Our target is a DUF4406 domain-containing protein from Flavobacterium. The site we will look at spans strands, helices and nearby loops, with hydrophobic side chains bordered by charged ones.

Target sequence: MNKTIYIAGKVTGLPAEPTALKFKEAQDELEAKGFDVINPIELINNPKEDWDVAMNKCLEALEYCDAIFMLPCYTDSKGAMIEHRTATKLGIQIYYELETII

The starting minibinder, 91 residues long: SRESLSDLERRIPERQREIEELDDPEGRERFRRRLDDLYEAAKRAQARGDEEEVQRLIEEIKRLIREFISFAVDLRAAQRAAGGGGAAAAQ

Here is the predicted structure of the unmutated complex.
Amino acid sequence: MNKTIYIAGKVTGLPAEPTALKFKEAQDELEAKGFDVINPIELINNPKEDWDVAMNKCLEALEYCDAIFMLPCYTDSKGAMIEHRTATKLGIQIYYELETII
Amino acid sequence: SRESLSDLERRIPERQREIEELDDPEGRERFRRRLDDLYEAAKRAQARGDEEEVQRLIEEIKRLIREFISFAVDLRAAQRAAGGGGAAAAQ
Repeated sequence: MNKTIYIAGKVTGLPAEPTALKFKEAQDELEAKGFDVINPIELINNPKEDWDVAMNKCLEALEYCDAIFMLPCYTDSKGAMIEHRTATKLGIQIYYELETII
Repeated sequence: SRESLSDLERRIPERQREIEELDDPEGRERFRRRLDDLYEAAKRAQARGDEEEVQRLIEEIKRLIREFISFAVDLRAAQRAAGGGGAAAAQ
């Protein structure tokens, strides 16, 4: 079974390096479990990208995914909340804890 | 923490199908060649027992898959801008 998982969480307004590390750590764990991962920090590849442009690309990428993993900080992020609502609408499986992902 | 080649092989046919369905002939040929070359190299490394090379090639295939997905996302966004308008952005 082939699964691609999108990682959602707060990026805007946070220090870039610690934030990228949190996403990378989640990505590494998911890849070790045998999943392909879309990391939005890697996907956008431009920290100065316009927010609306980046958001649209992330939503397009979410359509490619079978599941979304919400980092704990997601409730503080407009972008992550939009992705959460979109995942619900599209029937994409939502995970909140890495250990529940099989 | 290491994915085996057999685990990755379960994902490859789906990615091959996605590549063949890509609405961009040059991208289709580019990703087809790159994936085939890496996958064949990984199979050859596995056959000779070169586990270190196999793991390196698995990581290259994963990176290629991420590149393909980014390319496909960009292509779809461009096609929507040309033909469909941006109705989803109103939310």

Every structure and binding outcome here was computed rather than measured.

At the start, the binder met the site with helices 1 and 3. Each variant introduced mutations into the best design so far.

We begin with E18->F + V73->W + D74->W. On the target, E18 had rested against Y64, V73 against K57, E60 and A61, and D74 had paired with K57. Under these mutations, predicted affinity went down. No reliable pose emerged, but three large aromatics may have crowded the interface while sacrificing a salt bridge.

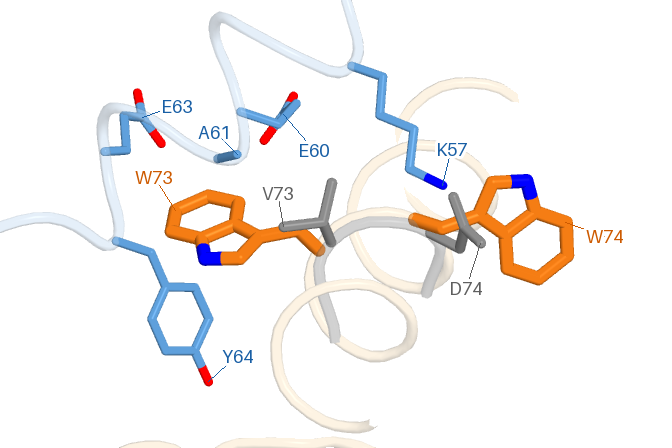
V73->W + D74->W, overlaid on the earlier pose near target K57, E60, A61, E63 and Y64, with old side chains gray, new ones orange and target residues blue. These views use one predicted model apiece and draw its polar contacts as dashes; the text follows the consensus of the predictions, so the two can differ.

In R11->Y + I65->N + V73->L, R11 had bonded to the target's G34 backbone and D36, I65 had grazed that aspartate, and V73 had lain against target K57, E60 and A61. The modelled complex was likely looser than with the starting design. Its geometry was uncertain, though losing arginine's charge may have contributed.

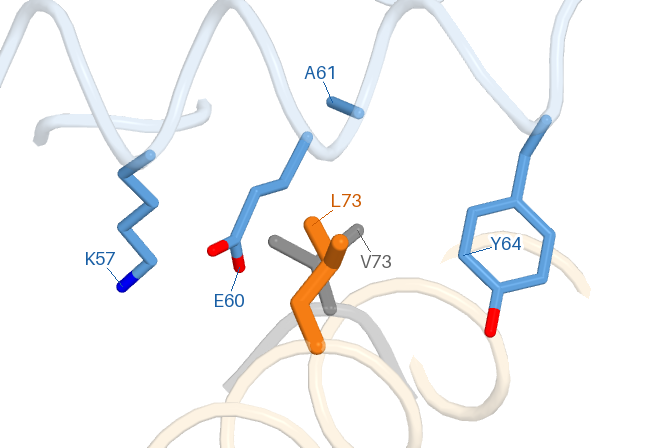
V73->L beside target K57, E60, A61 and Y64.

E3->D + R11->A + F68->Y changed the same arginine, along with E3, which brushed target E31 and G34, and F68, which brushed target Y64. The set appeared detrimental to predicted binding. No dependable pose explained why, although alanine cannot supply arginine's polar bonds.

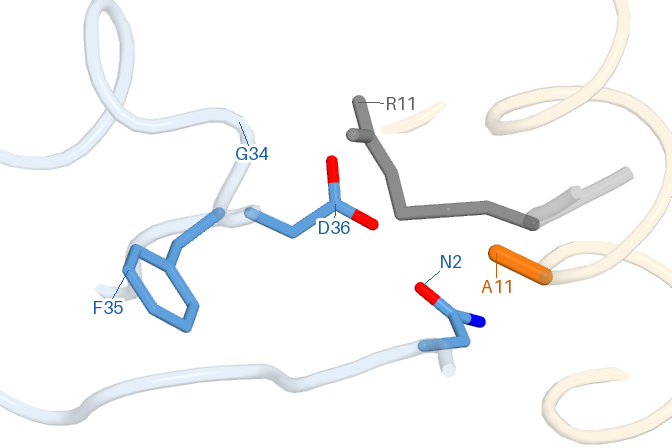
R11->A, overlaid on the earlier pose near target N2, G34, F35 and D36.

Next consider S70->V, in helix 3, where serine had only skimmed target L43 and K57. Predicted binding was enhanced, and this became the best design so far. Valine settled against L43, probably giving that hydrophobic side chain a better partner than a hydroxyl. Elsewhere, binder E3 and R11 gained hydrogen bonds to the target's N2 backbone, while salt bridges from R11 to target D36 and from R66 to target E31 disappeared.

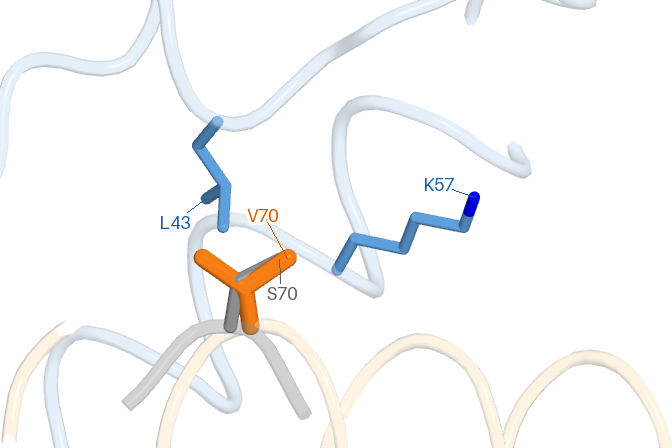
S70->V beside target L43 and K57.

With V70 carried forward came D7->A + E18->K + D74->E. D7 had grazed target M1, E18 had leaned on target Y64, and D74 had paired with target K57. Under this combination, computed affinity fell. K18 and E74 kept their predecessors' partners, but A7 made no steady contact and binder E3 let go of target N2. A weaker hold on the target's N-terminus may explain the decline.

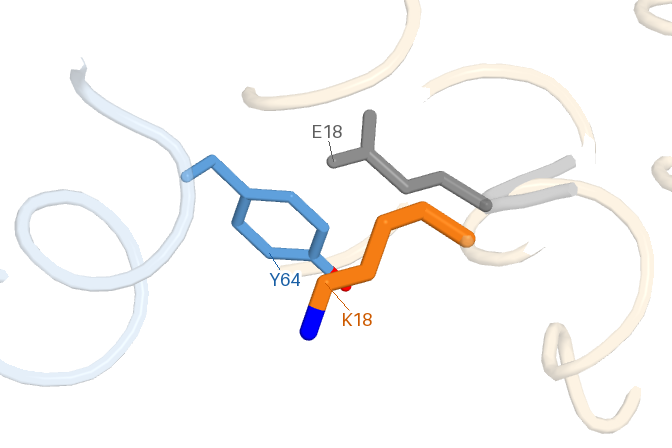
E18->K beside target Y64.

A72->W replaced a helix 3 alanine lying against target Y64. The predicted complex was likely far looser than with the best design so far. Tryptophan still touched Y64, but the pose shifted: binder R11 and R15 gained contacts with target D36, and the hydrogen bonds to target N2 were lost. The indole presumably needed more room than this position offered.

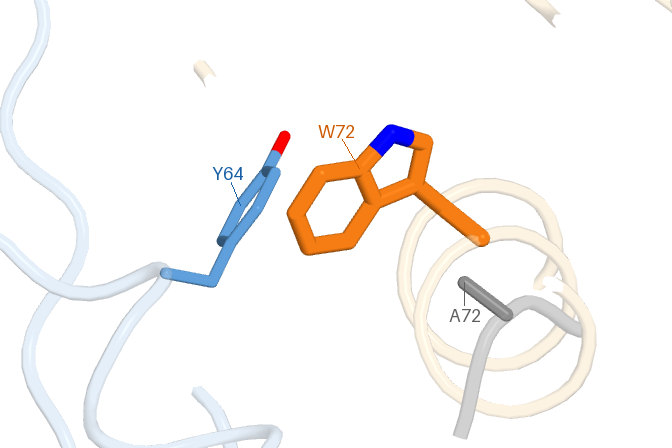
A72->W beside target Y64.

I69->E altered a helix 3 residue nestled among target I38, A61 and Y64. It appeared severely detrimental to predicted binding. There was no trustworthy pose, but burying a carboxylate among those largely nonpolar side chains would probably be costly.

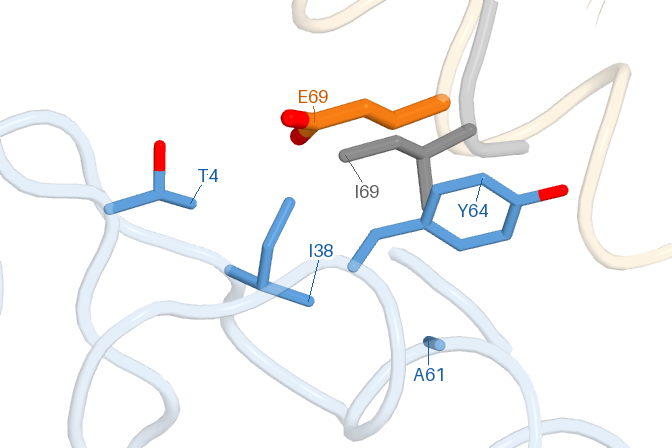
I69->E, overlaid on the earlier pose near target T4, I38, A61 and Y64.

Now take A72->W + R76->H + Q91->F. A72 had touched target Y64, R76 had formed a salt bridge with target E60, and the terminal Q91 had no steady partner. Computed binding was greatly diminished, and the binder could not be placed reliably. Since the tryptophan had been damaging alone, it may have been enough here.

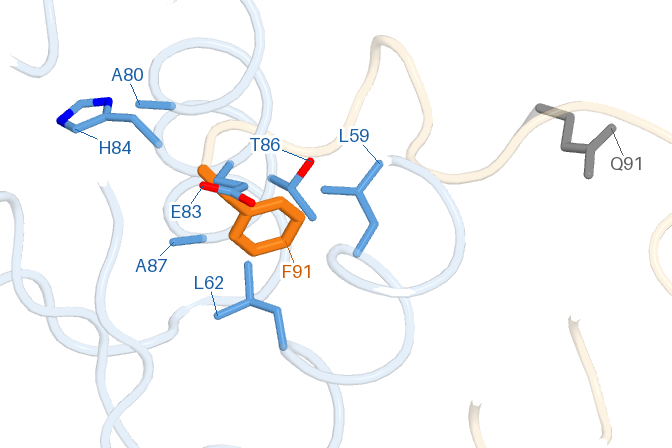
Q91->F, overlaid on the earlier pose near target L59, L62, A80, E83, H84, T86 and A87.

E3->V changed a residue in the binder's opening loop that had touched target M1 and N2 and hydrogen-bonded to the N2 backbone. Under this mutation, predicted affinity went up, and V3 joined V70 in the best design so far. Valine lay against target N2 and G34, while binder R11 lost its bond to the N2 backbone. A compact, uncharged side chain may fit there without the cost of stripping water from glutamate.

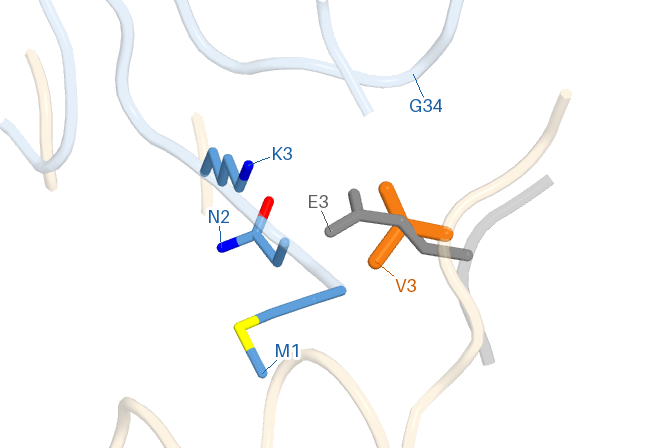
E3->V beside target M1, N2, K3 and G34.

L8->M + R10->P + E18->H all fell in helix 1, where L8 had touched target N2, R10 had grazed target M1, and E18 had met target Y64. The modelled complex was likely tighter than with the best design so far, and all three were kept. M8 and H18 retained those partners, P10 had no steady contact, and binder R11 gained packing with target M1 and recovered its N2 backbone bond. That may account for the gain, but no single mutation can be credited, and proline usually strains a helix.

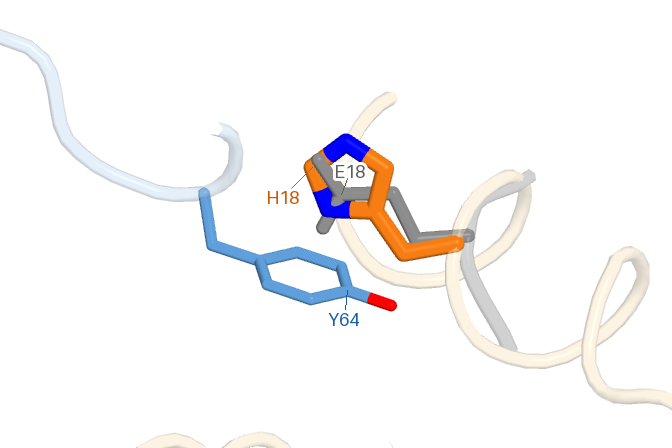
E18->H beside target Y64.

Then came D7->E + R11->V + V70->S. D7 had rested on target M1, R11 had engaged target M1, N2 and D66, and V70 had covered target L43. Under these changes, expected affinity dropped sharply. E7 and S70 made only glancing contacts, and V11 touched N2 without arginine's hydrogen bond or salt bridge. These losses apparently outweighed a new bridge from binder R66 to target D36.

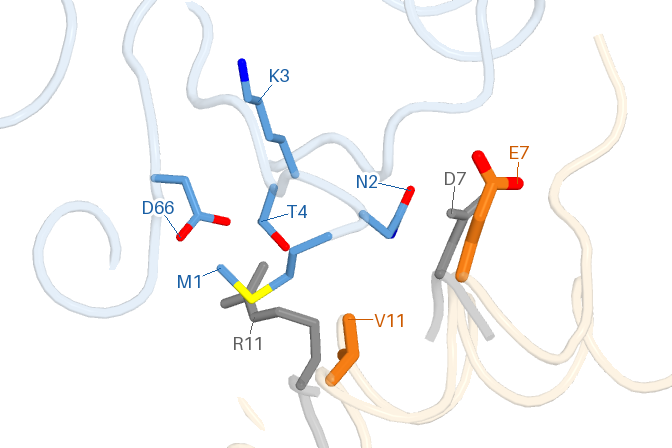
R11->V + D7->E beside target M1, N2, K3, T4 and D66.

In H18->I + F68->I + I69->Y, all three original residues had contacted target Y64, with I69 also reaching target I38 and A61. The predicted complex was likely much looser than with the best design so far. No convincing pose was found; tyrosine may have been too large for the space isoleucine filled.

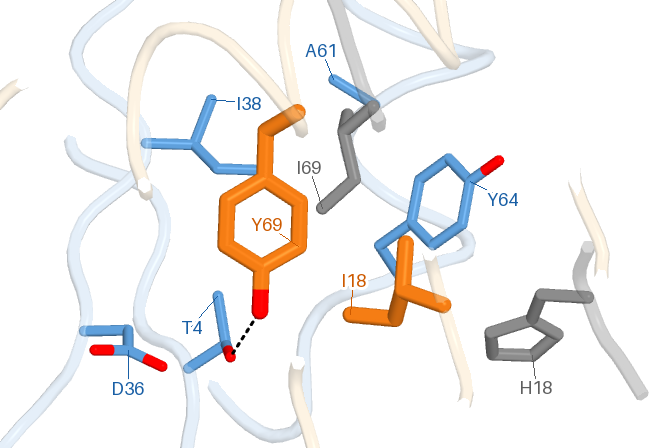
I69->Y + H18->I beside target T4, D36, I38, A61 and Y64.

M8->R + R11->S + K62->H involved M8, against target N2, R11, engaging target M1, N2 and D66, and K62, bonded to the target's G34 backbone and D36. The trio appeared strongly detrimental to modelled binding. The pose was unresolved, but serine and a mostly neutral histidine would probably forfeit both salt bridges.

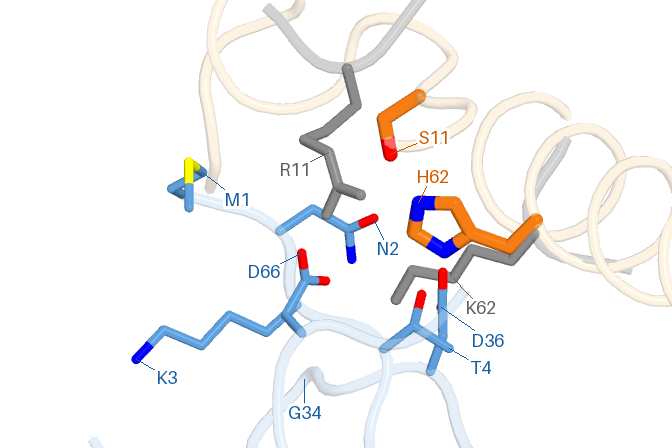
R11->S + K62->H, overlaid on the earlier pose near target M1, N2, K3, T4, G34, D36 and D66.

We turn to R66->K + D74->P + R80->F, at helix 3 positions that had formed salt bridges with target E31, K57 and E60, respectively. Predicted binding was much diminished. Without a reliable pose, we can only infer that removing two charges and putting proline into this contact helix were to blame.

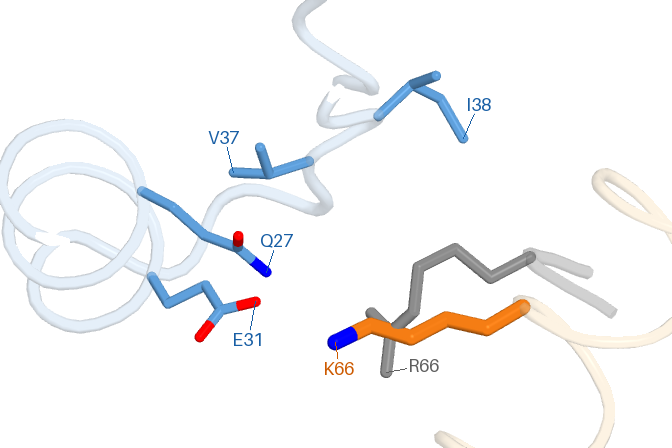
R66->K, overlaid on the earlier pose near target Q27, E31, V37 and I38.

For F68->Y + I69->L + R80->N, F68 had touched target Y64, I69 had sat among target I38, A61 and Y64, and R80 had paired with target E60. Under these mutations, computed affinity fell steeply, leaving no dependable pose. Leucine's different branching, the added hydroxyl or the missing charge could each have mattered.

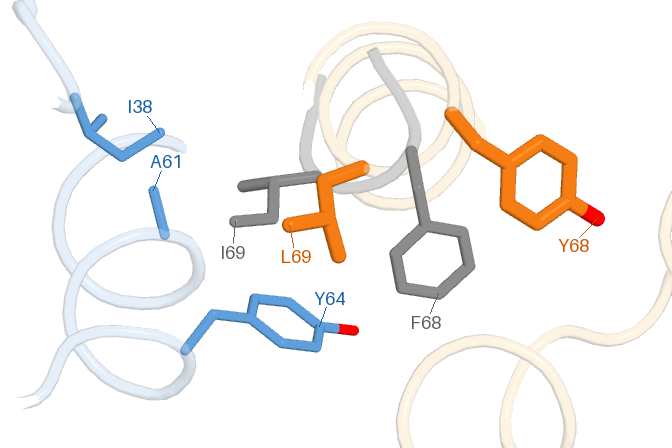
I69->L + F68->Y, overlaid on the earlier pose near target I38, A61 and Y64.

D7->E + R11->S + R15->F returned to helix 1. D7 had touched target M1, R11 had held target M1, N2 and D66, and R15 had hydrogen-bonded to target T4 and the Y64 backbone. The modelled complex was likely far looser than with the best design so far. E7 merely grazed M1, and neither S11 nor F15 kept a steady contact. The pose shifted, parting binder V3 from target G34 and moving binder E14 away from the like-charged target D66. The two arginines had probably anchored this helix.

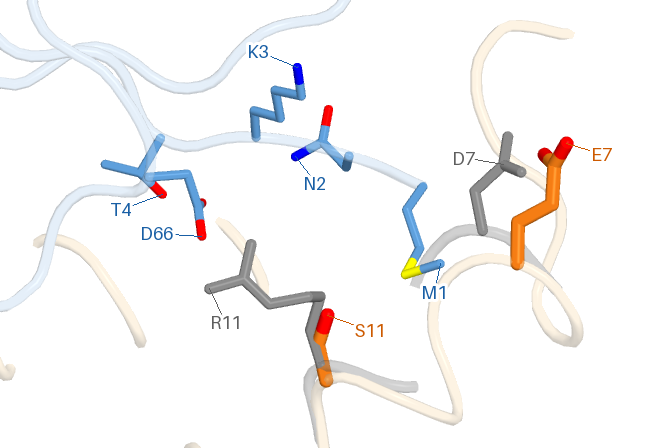
R11->S + D7->E beside target M1, N2, K3, T4 and D66.

The best design overall carried E3->V + L8->M + R10->P + E18->H + S70->V. Its interface was modelled with confidence, and its predicted binding was far better than that of the start.

Its sequence: SRVSLSDMEPRIPERQRHIEELDDPEGRERFRRRLDDLYEAAKRAQARGDEEEVQRLIEEIKRLIREFIVFAVDLRAAQRAAGGGGAAAAQ

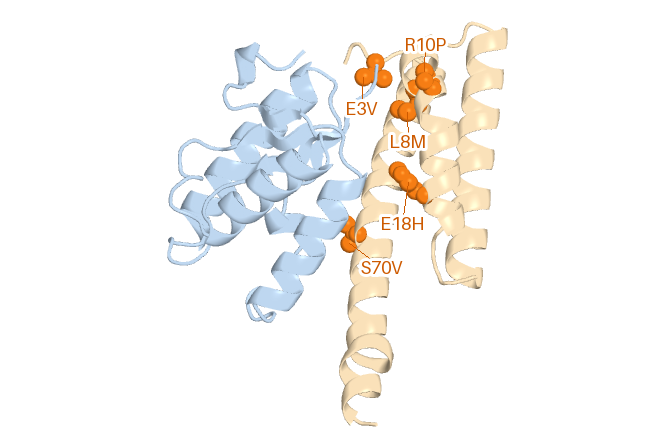
The whole final complex, with the target pale blue, the binder pale orange and side chains that differ from the start as orange spheres.

So what does this target want? The predictions favored a closely fitted hydrophobic face on binder helix 3: isoleucine at 69 against target I38, A61 and Y64, valine at 70 against target L43, and a small alanine at 72 beside target Y64. They also favored valine at binder position 3, against target N2 and G34. Single mutations supported each of those choices.

The remaining preferences came from combined mutations and were less certain. Favored designs kept binder V73 against target K57, E60 and A61, and the best placed H18 and F68 around target Y64. Long, positive side chains lined the rim, with binder R11, K62, R66 and R80 pairing with target D66, D36, E31 and E60, respectively. Binder R15 supplied hydrogen bonds, and D74 answered target K57.

The predictions argued against a negative charge at binder position 69, great bulk at 72 and serine at 70. More tentatively, they disfavored reshaping I69, enlarging V73, putting proline in helix 3, or giving up the arginines at 11 and 15.